Interviewer: Which surface of the target does the binder cover?

Designer: The target is a DsrE/DsrF-like family protein from Methylacidimicrobium. A 92-residue minibinder covers a largely hydrophobic patch of its strands and helices, with charged residues alongside. Every structure and binding effect here, however plausible, is computed rather than measured.

Interviewer: The target sequence is: MPGPPSPKQICLLLTVDRRSERFASFLQALEERRKQGDLVYLYCLDEGIREIDSFIPQAGPQLRLFGCAYAAMRRSLPRNPEVLYGGLGLLADLISGTDELLAF

The starting binder is: SKEEKEKEKEIKKKLEEIESILKKEEDEKSFVYTKKGNKVLNKSELIRLIRIMIEQAKFISLKAFKKFVKIIKAANSKAAELVLEAYKLIVN

In silico complex, binder last:
């Protein structure tokens, strides 16, 4: 019997913190894609970098965490080993290498 | 300085022009990139991405920045040109 379709690779781009209405939309999208079995690549930049640590407990093969090094530096935030930090070149590679991009 | 204020005004003007162009054309076209082909981005997502590109431009190599310009160019060539022009103003 053929198995289920291969999971999609989804780039989620988070630019806002939890105070934004868009953050609730982001959480809904993340939950839906994880329930579907999709592989999520979460890239946080701007104010979204403030939220990246809250997702570390969920990190693993189906949720990979990426952070904007500039955004973290500007906000004096420590770097965490569960997060791959880079610049917009890294983000461009994620966008090109995934099946879908959703931005918040 | 007077020169820095003029650059800031020119960058702001380019951003306003980019937003105007994309709001007008995005009503008829939207793009999202995938590894197998183009997908549709809505206009607010693309505009937000462009603002972030410009804010961080001085910390990004021309090579890396051009990868993003290619993404913008798929949506609108004039917008991509203006983004690259803004980058040159910021880093020079």
């Amino acid at each position: 019997m053929p198995g289920p379709p291969s999971p999609k690779q989804i780039c989620l781009l988070l630019t806002v913190d939890r105070r934004s209405e868009r953050f609730a939309s982001f959480l809904q999208a993340l939950e839906e894609r994880r329930k579907q079995g999709d592989l999520v690549y979460l890239y946080c930049l701007d104010e979204g970098i403030r939220e990246i640590d809250s997702f570390i407990p969920q990190a693993g093969p189906q949720l990979r965490l990426f952070g904007c090094a500039y955004a973290a530096m500007r906000r004096s935030l420590p770097r965490n080993p569960e997060v791959l930090y880079g610049g917009l070149g890294l983000l461009a590679d994620l966008i090109s290498g995934t099946d879908e991009l959703l931005a918040f | 300085s007077k020169e820095e204020k003029e650059k800031e005004k020119e960058i702001k003007k380019k951003l306003e022009e980019i937003e105007s162009i994309l709001k007008k054309e995005e009503d008829e076209k939207s793009f999202v990139y995938t590894k197998k082909g183009n997908k549709v981005l809505n206009k607010s997502e693309l505009i937000r991405l462009i603002r972030i590109m410009i804010e961080q431009a001085k910390f990004i190599s021309l090579k890396a920045f051009k990868k993003f310009v290619k993404i913008i160019k798929a949506a609108n060539s004039k917008a991509a040109e203006l983004v690259l022009e803004a980058y040159k103003l910021i880093v020079n």

Each variant mutates the template, the best binder so far. What does p.Leu41Ser/p.Lys67Met do?

Designer: Binder Leu41 has no steady contact, while Lys67 rests on target Ala92 and forms a salt bridge with Asp93. The variant underperforms in silico. No reliable pose emerges, so blaming the loss of that charge pair is only an inference.

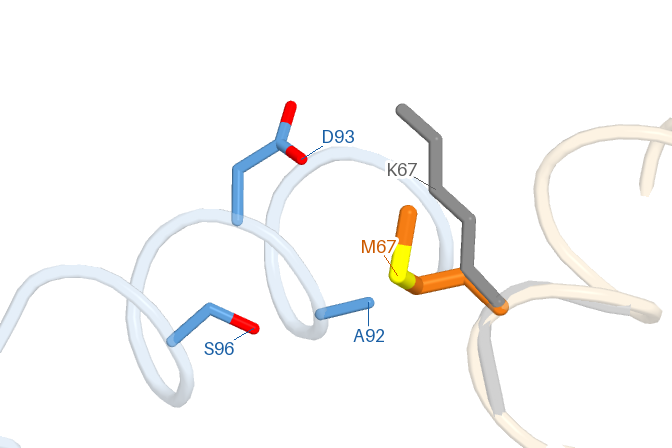
The p.Lys67Met mutation is overlaid on the template's pose, with the old side chain gray, the new one orange, and target Ala92, Asp93 and Ser96 blue. In every panel, a dashed line is a polar contact in that particular model; only those that persist from model to model count as bonds in the text.

Interviewer: What about p.Ser30Pro/p.Glu45Val?

Designer: Loop residue Ser30 has no steady partner, and Glu45, in binder helix 2, touches target Ala103. The pair comes out ahead in the prediction and becomes the template. Pro30 meets target Phe104, and Val45 lies against Arg22, Ala103 and Phe104. Nonpolar side chains probably suit this patch, though either mutation could be responsible.

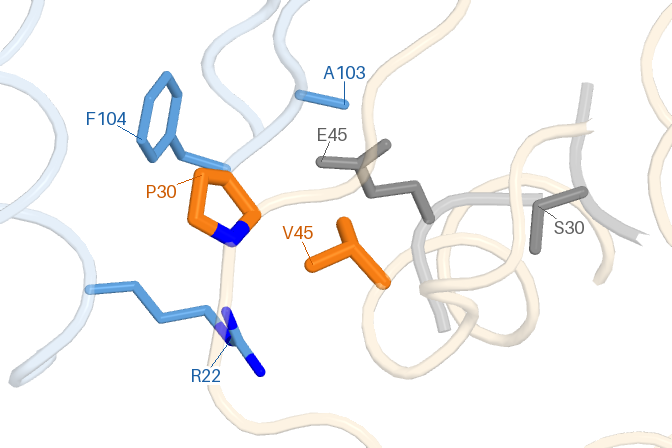
The p.Ser30Pro/p.Glu45Val mutations appear with target Arg22, Ala103 and Phe104.

Interviewer: And p.Lys35His/p.Ile60Tyr?

Designer: Binder Lys35 hydrogen-bonds to the target backbone at Ser96, Thr98 and Asp99, and Ile60 touches target Leu88. The change is predicted to be damaging. Tyr60 adds contact with target Gly87 and a bond to the Leu88 backbone, but His35 loses its bonds, which may cost more.

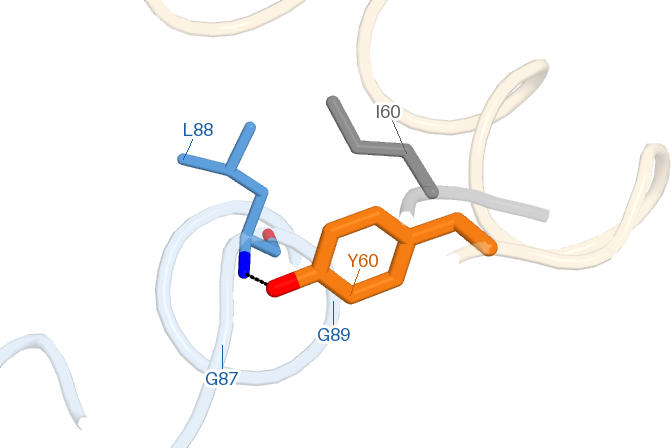
Here p.Ile60Tyr is shown beside target Gly87, Leu88 and Gly89.

Interviewer: How does p.Thr34His/p.Ser44Asn/p.Gln56Phe fare?

Designer: Binder Thr34 grazes target Asp99 and Glu100, Ser44 hydrogen-bonds to target Arg22, and Gln56 rests on target Tyr70 and Leu88. It comes out behind in the prediction. Phe56 keeps the same partners, while His34 and Asn44 only brush the target, so the lost hydrogen bond may matter.

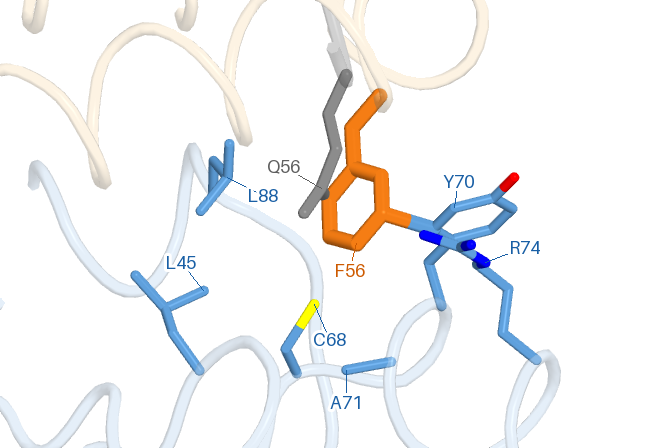
Target Leu45, Tyr70 and Leu88 are drawn around p.Gln56Phe.

Interviewer: What happens with p.Val45Ile/p.Gln56Tyr?

Designer: Val45 touches target Arg22, Ala103 and Phe104, and Gln56 touches target Tyr70 and Leu88. This variant underperforms in silico. Tyr56 adds target Leu45 and Cys68, but Ile45 loses Phe104. Extra contacts need not mean a better fit.

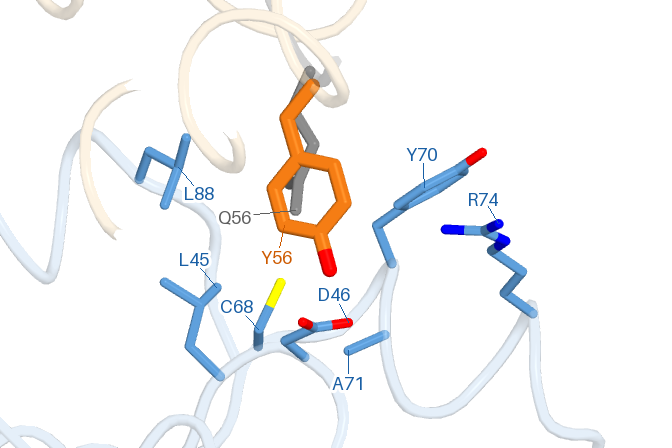
The p.Gln56Tyr mutation appears with target Leu45, Cys68, Tyr70 and Leu88.

Interviewer: And p.Pro30Ser/p.Lys35Ala?

Designer: Pro30 sits on target Phe104, and Lys35 bonds to the target backbone. Replacing them is predicted to be damaging. Ser30 still reaches Phe104, whereas Ala35 merely skims target Asp99, which suggests the missing hydrogen bonds are the cause.

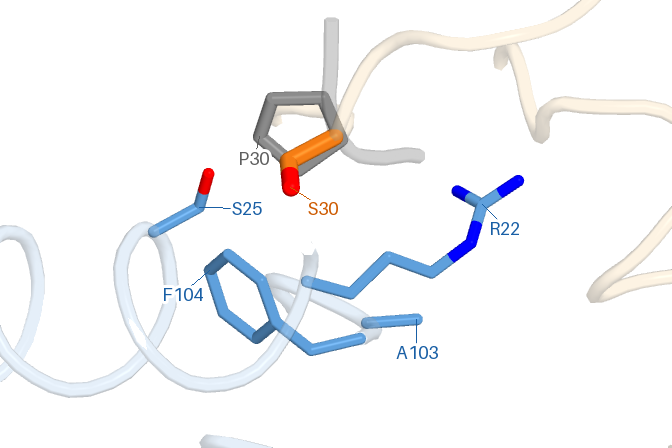
Here p.Pro30Ser is shown near target Arg22, Ala103 and Phe104.

Interviewer: What of p.Ile11Val/p.Phe68Leu?

Designer: Ile11, in binder helix 1, has no steady contact, while Phe68, in helix 3, lies on target Leu88, Leu91 and Ala92. The variant outperforms in silico and is carried forward. Leu68 keeps those partners, and binder Ile52 and Met53 now reach Leu88. A smaller side chain may let its neighbours settle closer.

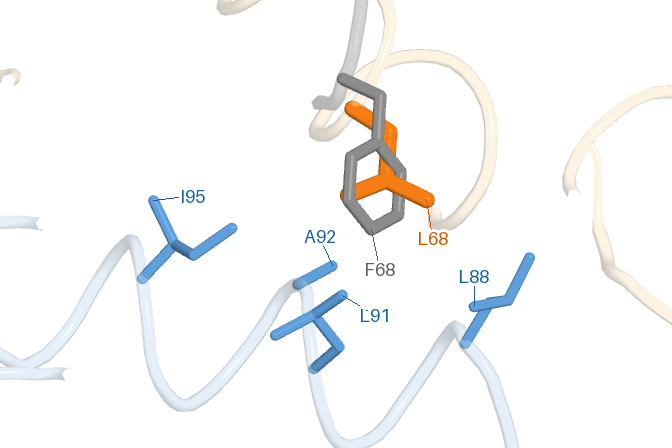
Target Leu88, Leu91, Ala92 and Ile95 are drawn around p.Phe68Leu.

Interviewer: How about p.Val11Ile/p.Val45Met?

Designer: Val11 lacks a target partner, and Val45 occupies the patch around target Ala103. The pair is predicted to be tolerated, ranking about level, so the template stays. Met45 also reaches target Thr15, but binder Glu55 loses a hydrogen bond to target Tyr70, perhaps offsetting that gain.

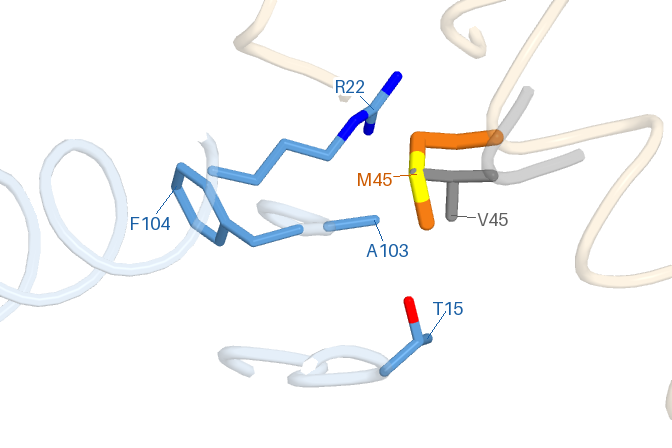
The p.Val45Met mutation appears with target Thr15, Arg22, Ala103 and Phe104.

Interviewer: And p.Pro30Leu/p.Leu68Met?

Designer: Pro30 touches target Phe104, and Leu68 touches target Leu88, Leu91 and Ala92. The prediction comes out about even, leaving the template unchanged. Leu30 loses its contact, while Met68 keeps leucine's partners, suggesting that site accepts another flexible hydrophobic residue.

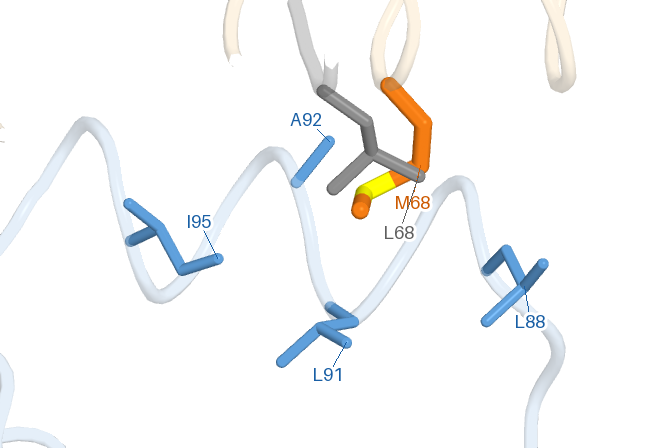
Here p.Leu68Met is shown beside target Leu88, Leu91, Ala92 and Ile95.

Interviewer: What does p.Ser44Gln/p.Val45Asp do?

Designer: Ser44 hydrogen-bonds to target Arg22, which Val45 touches along with Ala103 and Phe104. The variant comes out behind in the prediction. Asp45 forms a salt bridge with Arg22 but loses Phe104, and Gln44 disengages. The charge pair probably cannot repay the lost packing and hydrogen bond.

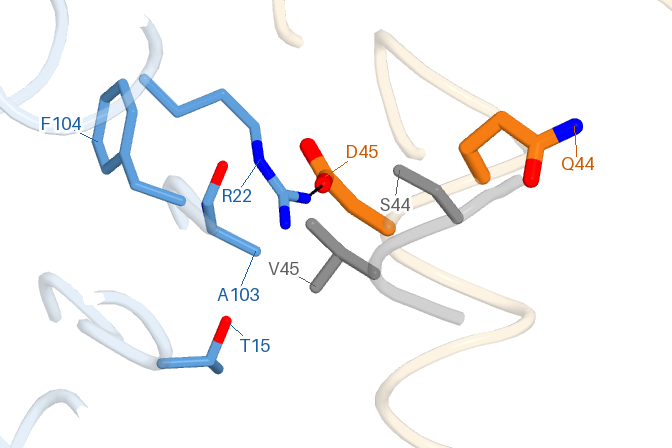
Target Thr15, Arg22, Ala103 and Phe104 are drawn with p.Ser44Gln/p.Val45Asp.

Interviewer: And p.Thr34Ser/p.Arg48Tyr?

Designer: Thr34 contacts target Glu100. Arg48, though near positive target Arg22, lies against Thr15 and forms a salt bridge with Asp46. This variant underperforms by a wide margin in silico. Ser34 loses its contact, and Tyr48 touches target Leu45 and Asp46 but cannot pair charges, a plausible source of the drop.

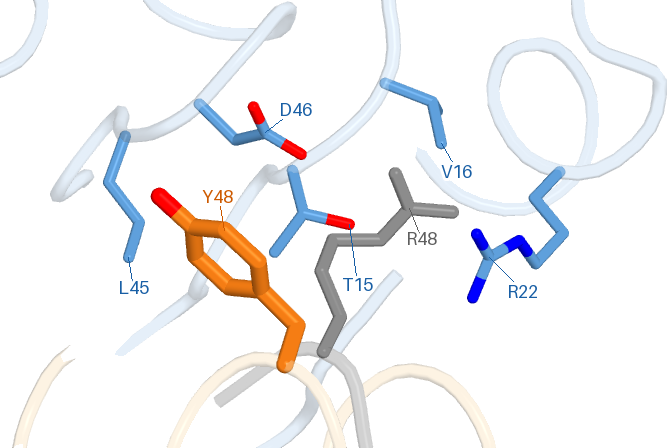
The p.Arg48Tyr mutation appears with target Thr15, Arg22, Leu45 and Asp46.

Interviewer: How does p.Pro30Ile/p.Tyr33Leu/p.Lys35Ser fare?

Designer: Pro30 meets target Phe104, Tyr33 packs and pairs backbones with target Leu101, and Lys35 now only brushes target Ser96 through Asp99. The combination is predicted to be damaging. None of the replacements holds a steady contact, the pose shifts, and binder Phe31 loses its backbone bond to target Ala103. The original side chains may keep the strands aligned.

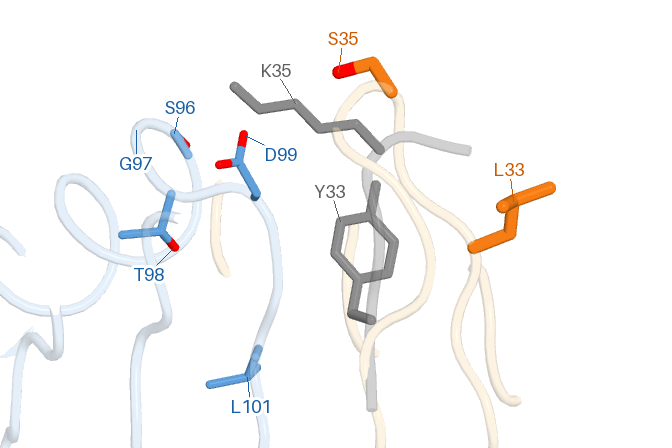
Here p.Tyr33Leu/p.Lys35Ser is shown with target Ser96 through Asp99 and Leu101.

Interviewer: What about p.Lys35Arg/p.Gln56Phe?

Designer: Lys35 skims that same target stretch, and Gln56 lies on target Tyr70 and Leu88. The pair comes out far behind in the prediction. Arg35 bonds to the backbone of target Ser96 and Thr98, but Phe56 loses Leu88. A rigid ring may fit poorly in glutamine's place.

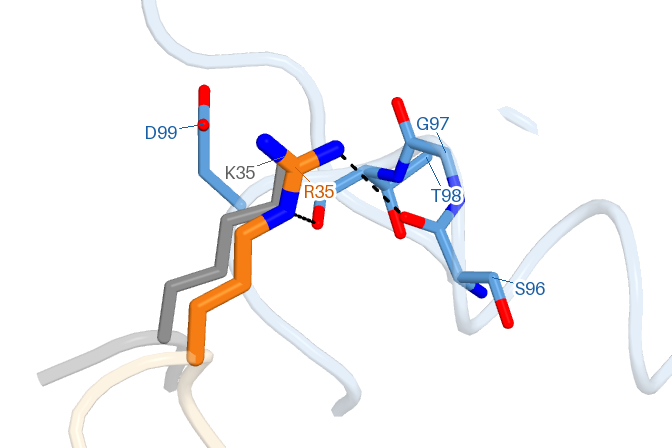
Target Ser96, Gly97, Thr98 and Asp99 are drawn beside p.Lys35Arg.

Interviewer: And p.Lys29Gly/p.Ile60Thr?

Designer: Both sit in binder loops, Lys29 without a steady partner and Ile60 against target Leu88. The change is predicted to be advantageous and enters the template. The Gly29 backbone hydrogen-bonds to target Arg22, while Thr60 hardly reaches Leu88. Glycine's flexibility may permit the new bond, though neither mutation is isolated.

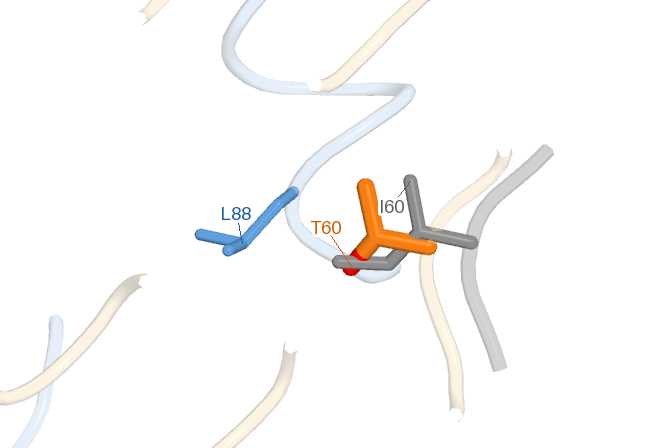
The p.Ile60Thr mutation appears with target Leu88.

Interviewer: What happens with p.Gln56Leu/p.Ile71Phe?

Designer: Gln56 contacts target Tyr70 and Leu88, and Ile71, in helix 3, contacts target Ile95 and Leu101. The pair is predicted to be severely damaging. There is no trustworthy pose to explain why, though crowding by Phe71 or losing glutamine's polar tip could contribute.

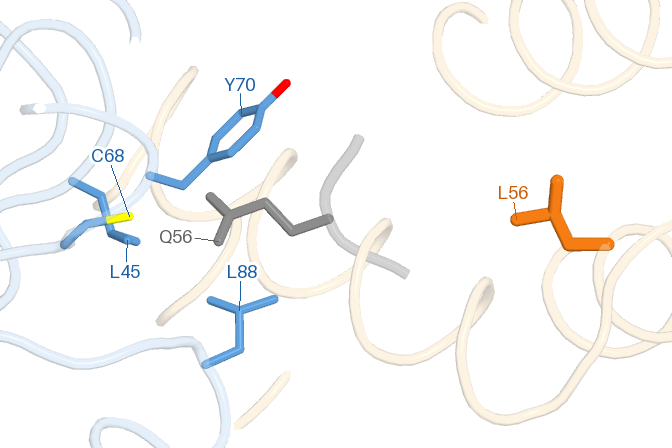
Overlaid on the template's pose, p.Gln56Leu is shown with target Leu45, Cys68, Tyr70 and Leu88.

Interviewer: And p.Ile52Leu/p.Leu68Phe?

Designer: Ile52 rests on target Thr15, Leu45 and Asp46, and Leu68 on target Leu88, Leu91 and Ala92. The variant underperforms in silico. Both keep their partners and Phe68 adds target Ile95, so these contacts don't explain the result, although it agrees with the earlier hint favoring Leu68.

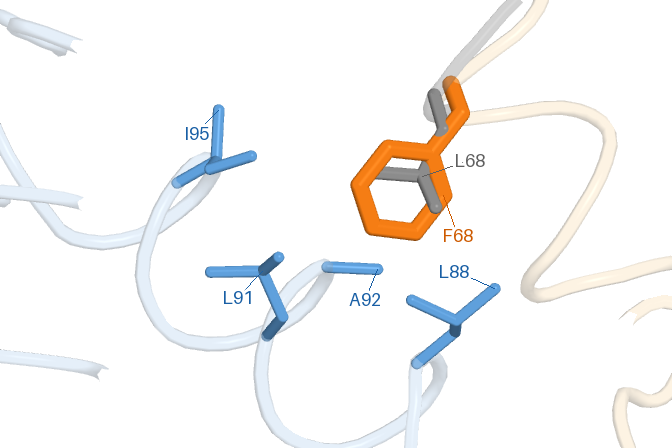
Target Leu88, Leu91, Ala92 and Ile95 are drawn around p.Leu68Phe.

Interviewer: What of p.Val45Met/p.Thr60Ile/p.Ser61Pro?

Designer: Val45 touches target Arg22, Ala103 and Phe104, Thr60 grazes target Leu88, and Ser61 has no steady contact. This set comes out behind in the prediction. Met45 trades Arg22 for target Thr15, Ile60 regains Leu88, and Pro61 finds no partner. Since methionine is tolerated in an earlier variant, the loop mutations may be responsible.

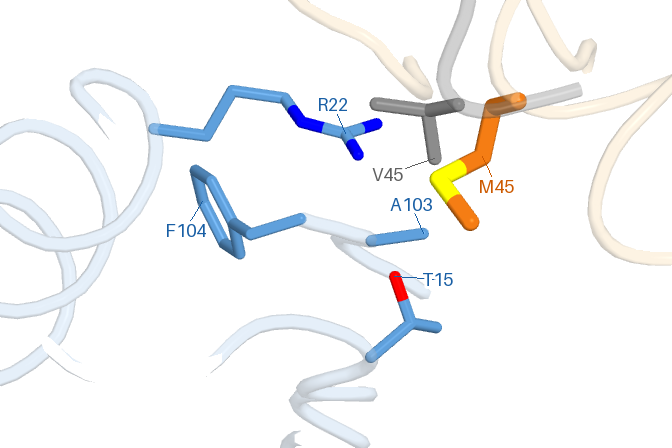
Here p.Val45Met is shown beside target Thr15, Arg22, Ala103 and Phe104.

Interviewer: How about p.Glu3Lys/p.Lys24Asp/p.Ile71Val?

Designer: Of these, only Ile71 steadily touches the target, at Ile95 and Leu101. The variant outperforms in silico and becomes the template. Val71 keeps just Ile95, which binder Tyr33 now reaches too. The shorter side chain may make room, but the charge reversals, still without contacts, could also contribute.

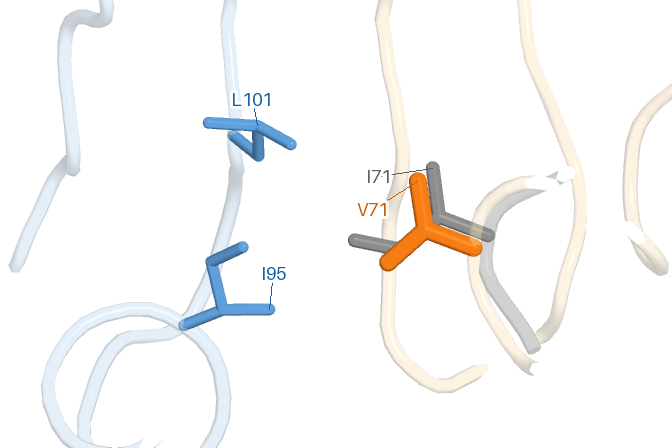
The p.Ile71Val mutation appears with target Ile95 and Leu101.

Interviewer: And p.Glu17Lys/p.Lys39Val/p.Leu41Ser?

Designer: None of these binder residues has a steady target contact. The variant comes out ahead in the prediction and is kept. The replacements make no contacts either, though binder Lys35 regains its backbone bond with target Asp99. The effect is presumably indirect.

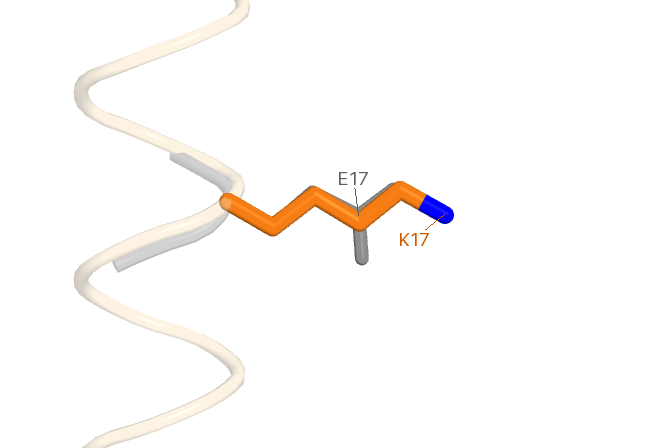
The p.Glu17Lys mutation is shown with no target residue near enough to draw.

Interviewer: Which design is best overall?

Designer: That variant, which far outperforms the starting binder in silico and has a confidently predicted interface. Its sequence is: SKKEKEKEKEVKKKLEKIESILKDEEDEGPFVYTKKGNVVSNKSVLIRLIRIMIEQAKFTSLKAFKKLVKVIKAANSKAAELVLEAYKLIVN

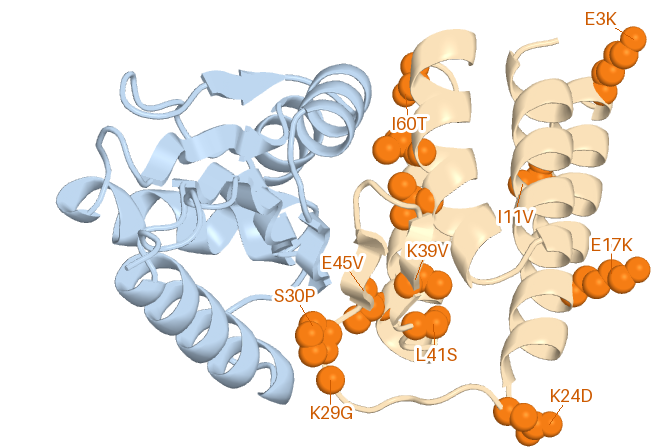
The whole final complex shows the target pale blue, the binder pale orange, and side chains that differ from the start as orange spheres.

Interviewer: What does this target want from a binder?

Designer: The predictions favor backbone pairing of binder Phe31, Tyr33 and Lys35 with target Ala103, Leu101 and Asp99, led in by Gly29 and by Pro30 against target Phe104.

Along binder helix 2, they favor nonpolar Val45 by target Ala103 and Phe104, Arg48 hydrogen-bonding to target Thr15, and branched Ile52 on target Leu45. Binder Glu55, Gln56 and Phe59 gather on target Tyr70, with Glu55 also pairing with target Arg74. On helix 3, they favor Lys67 opposite target Asp93, and modest aliphatic residues, Leu68 and Val71, over the target surface from Leu88 to Ile95.

Because the mutations come in groups, individual preferences remain inferences. Still, the predictions favor avoiding acidic residues at binder position 45, aromatics or leucine at 56, bulky rings at 48, 60, 68 and 71, and changes that loosen the strand pairing.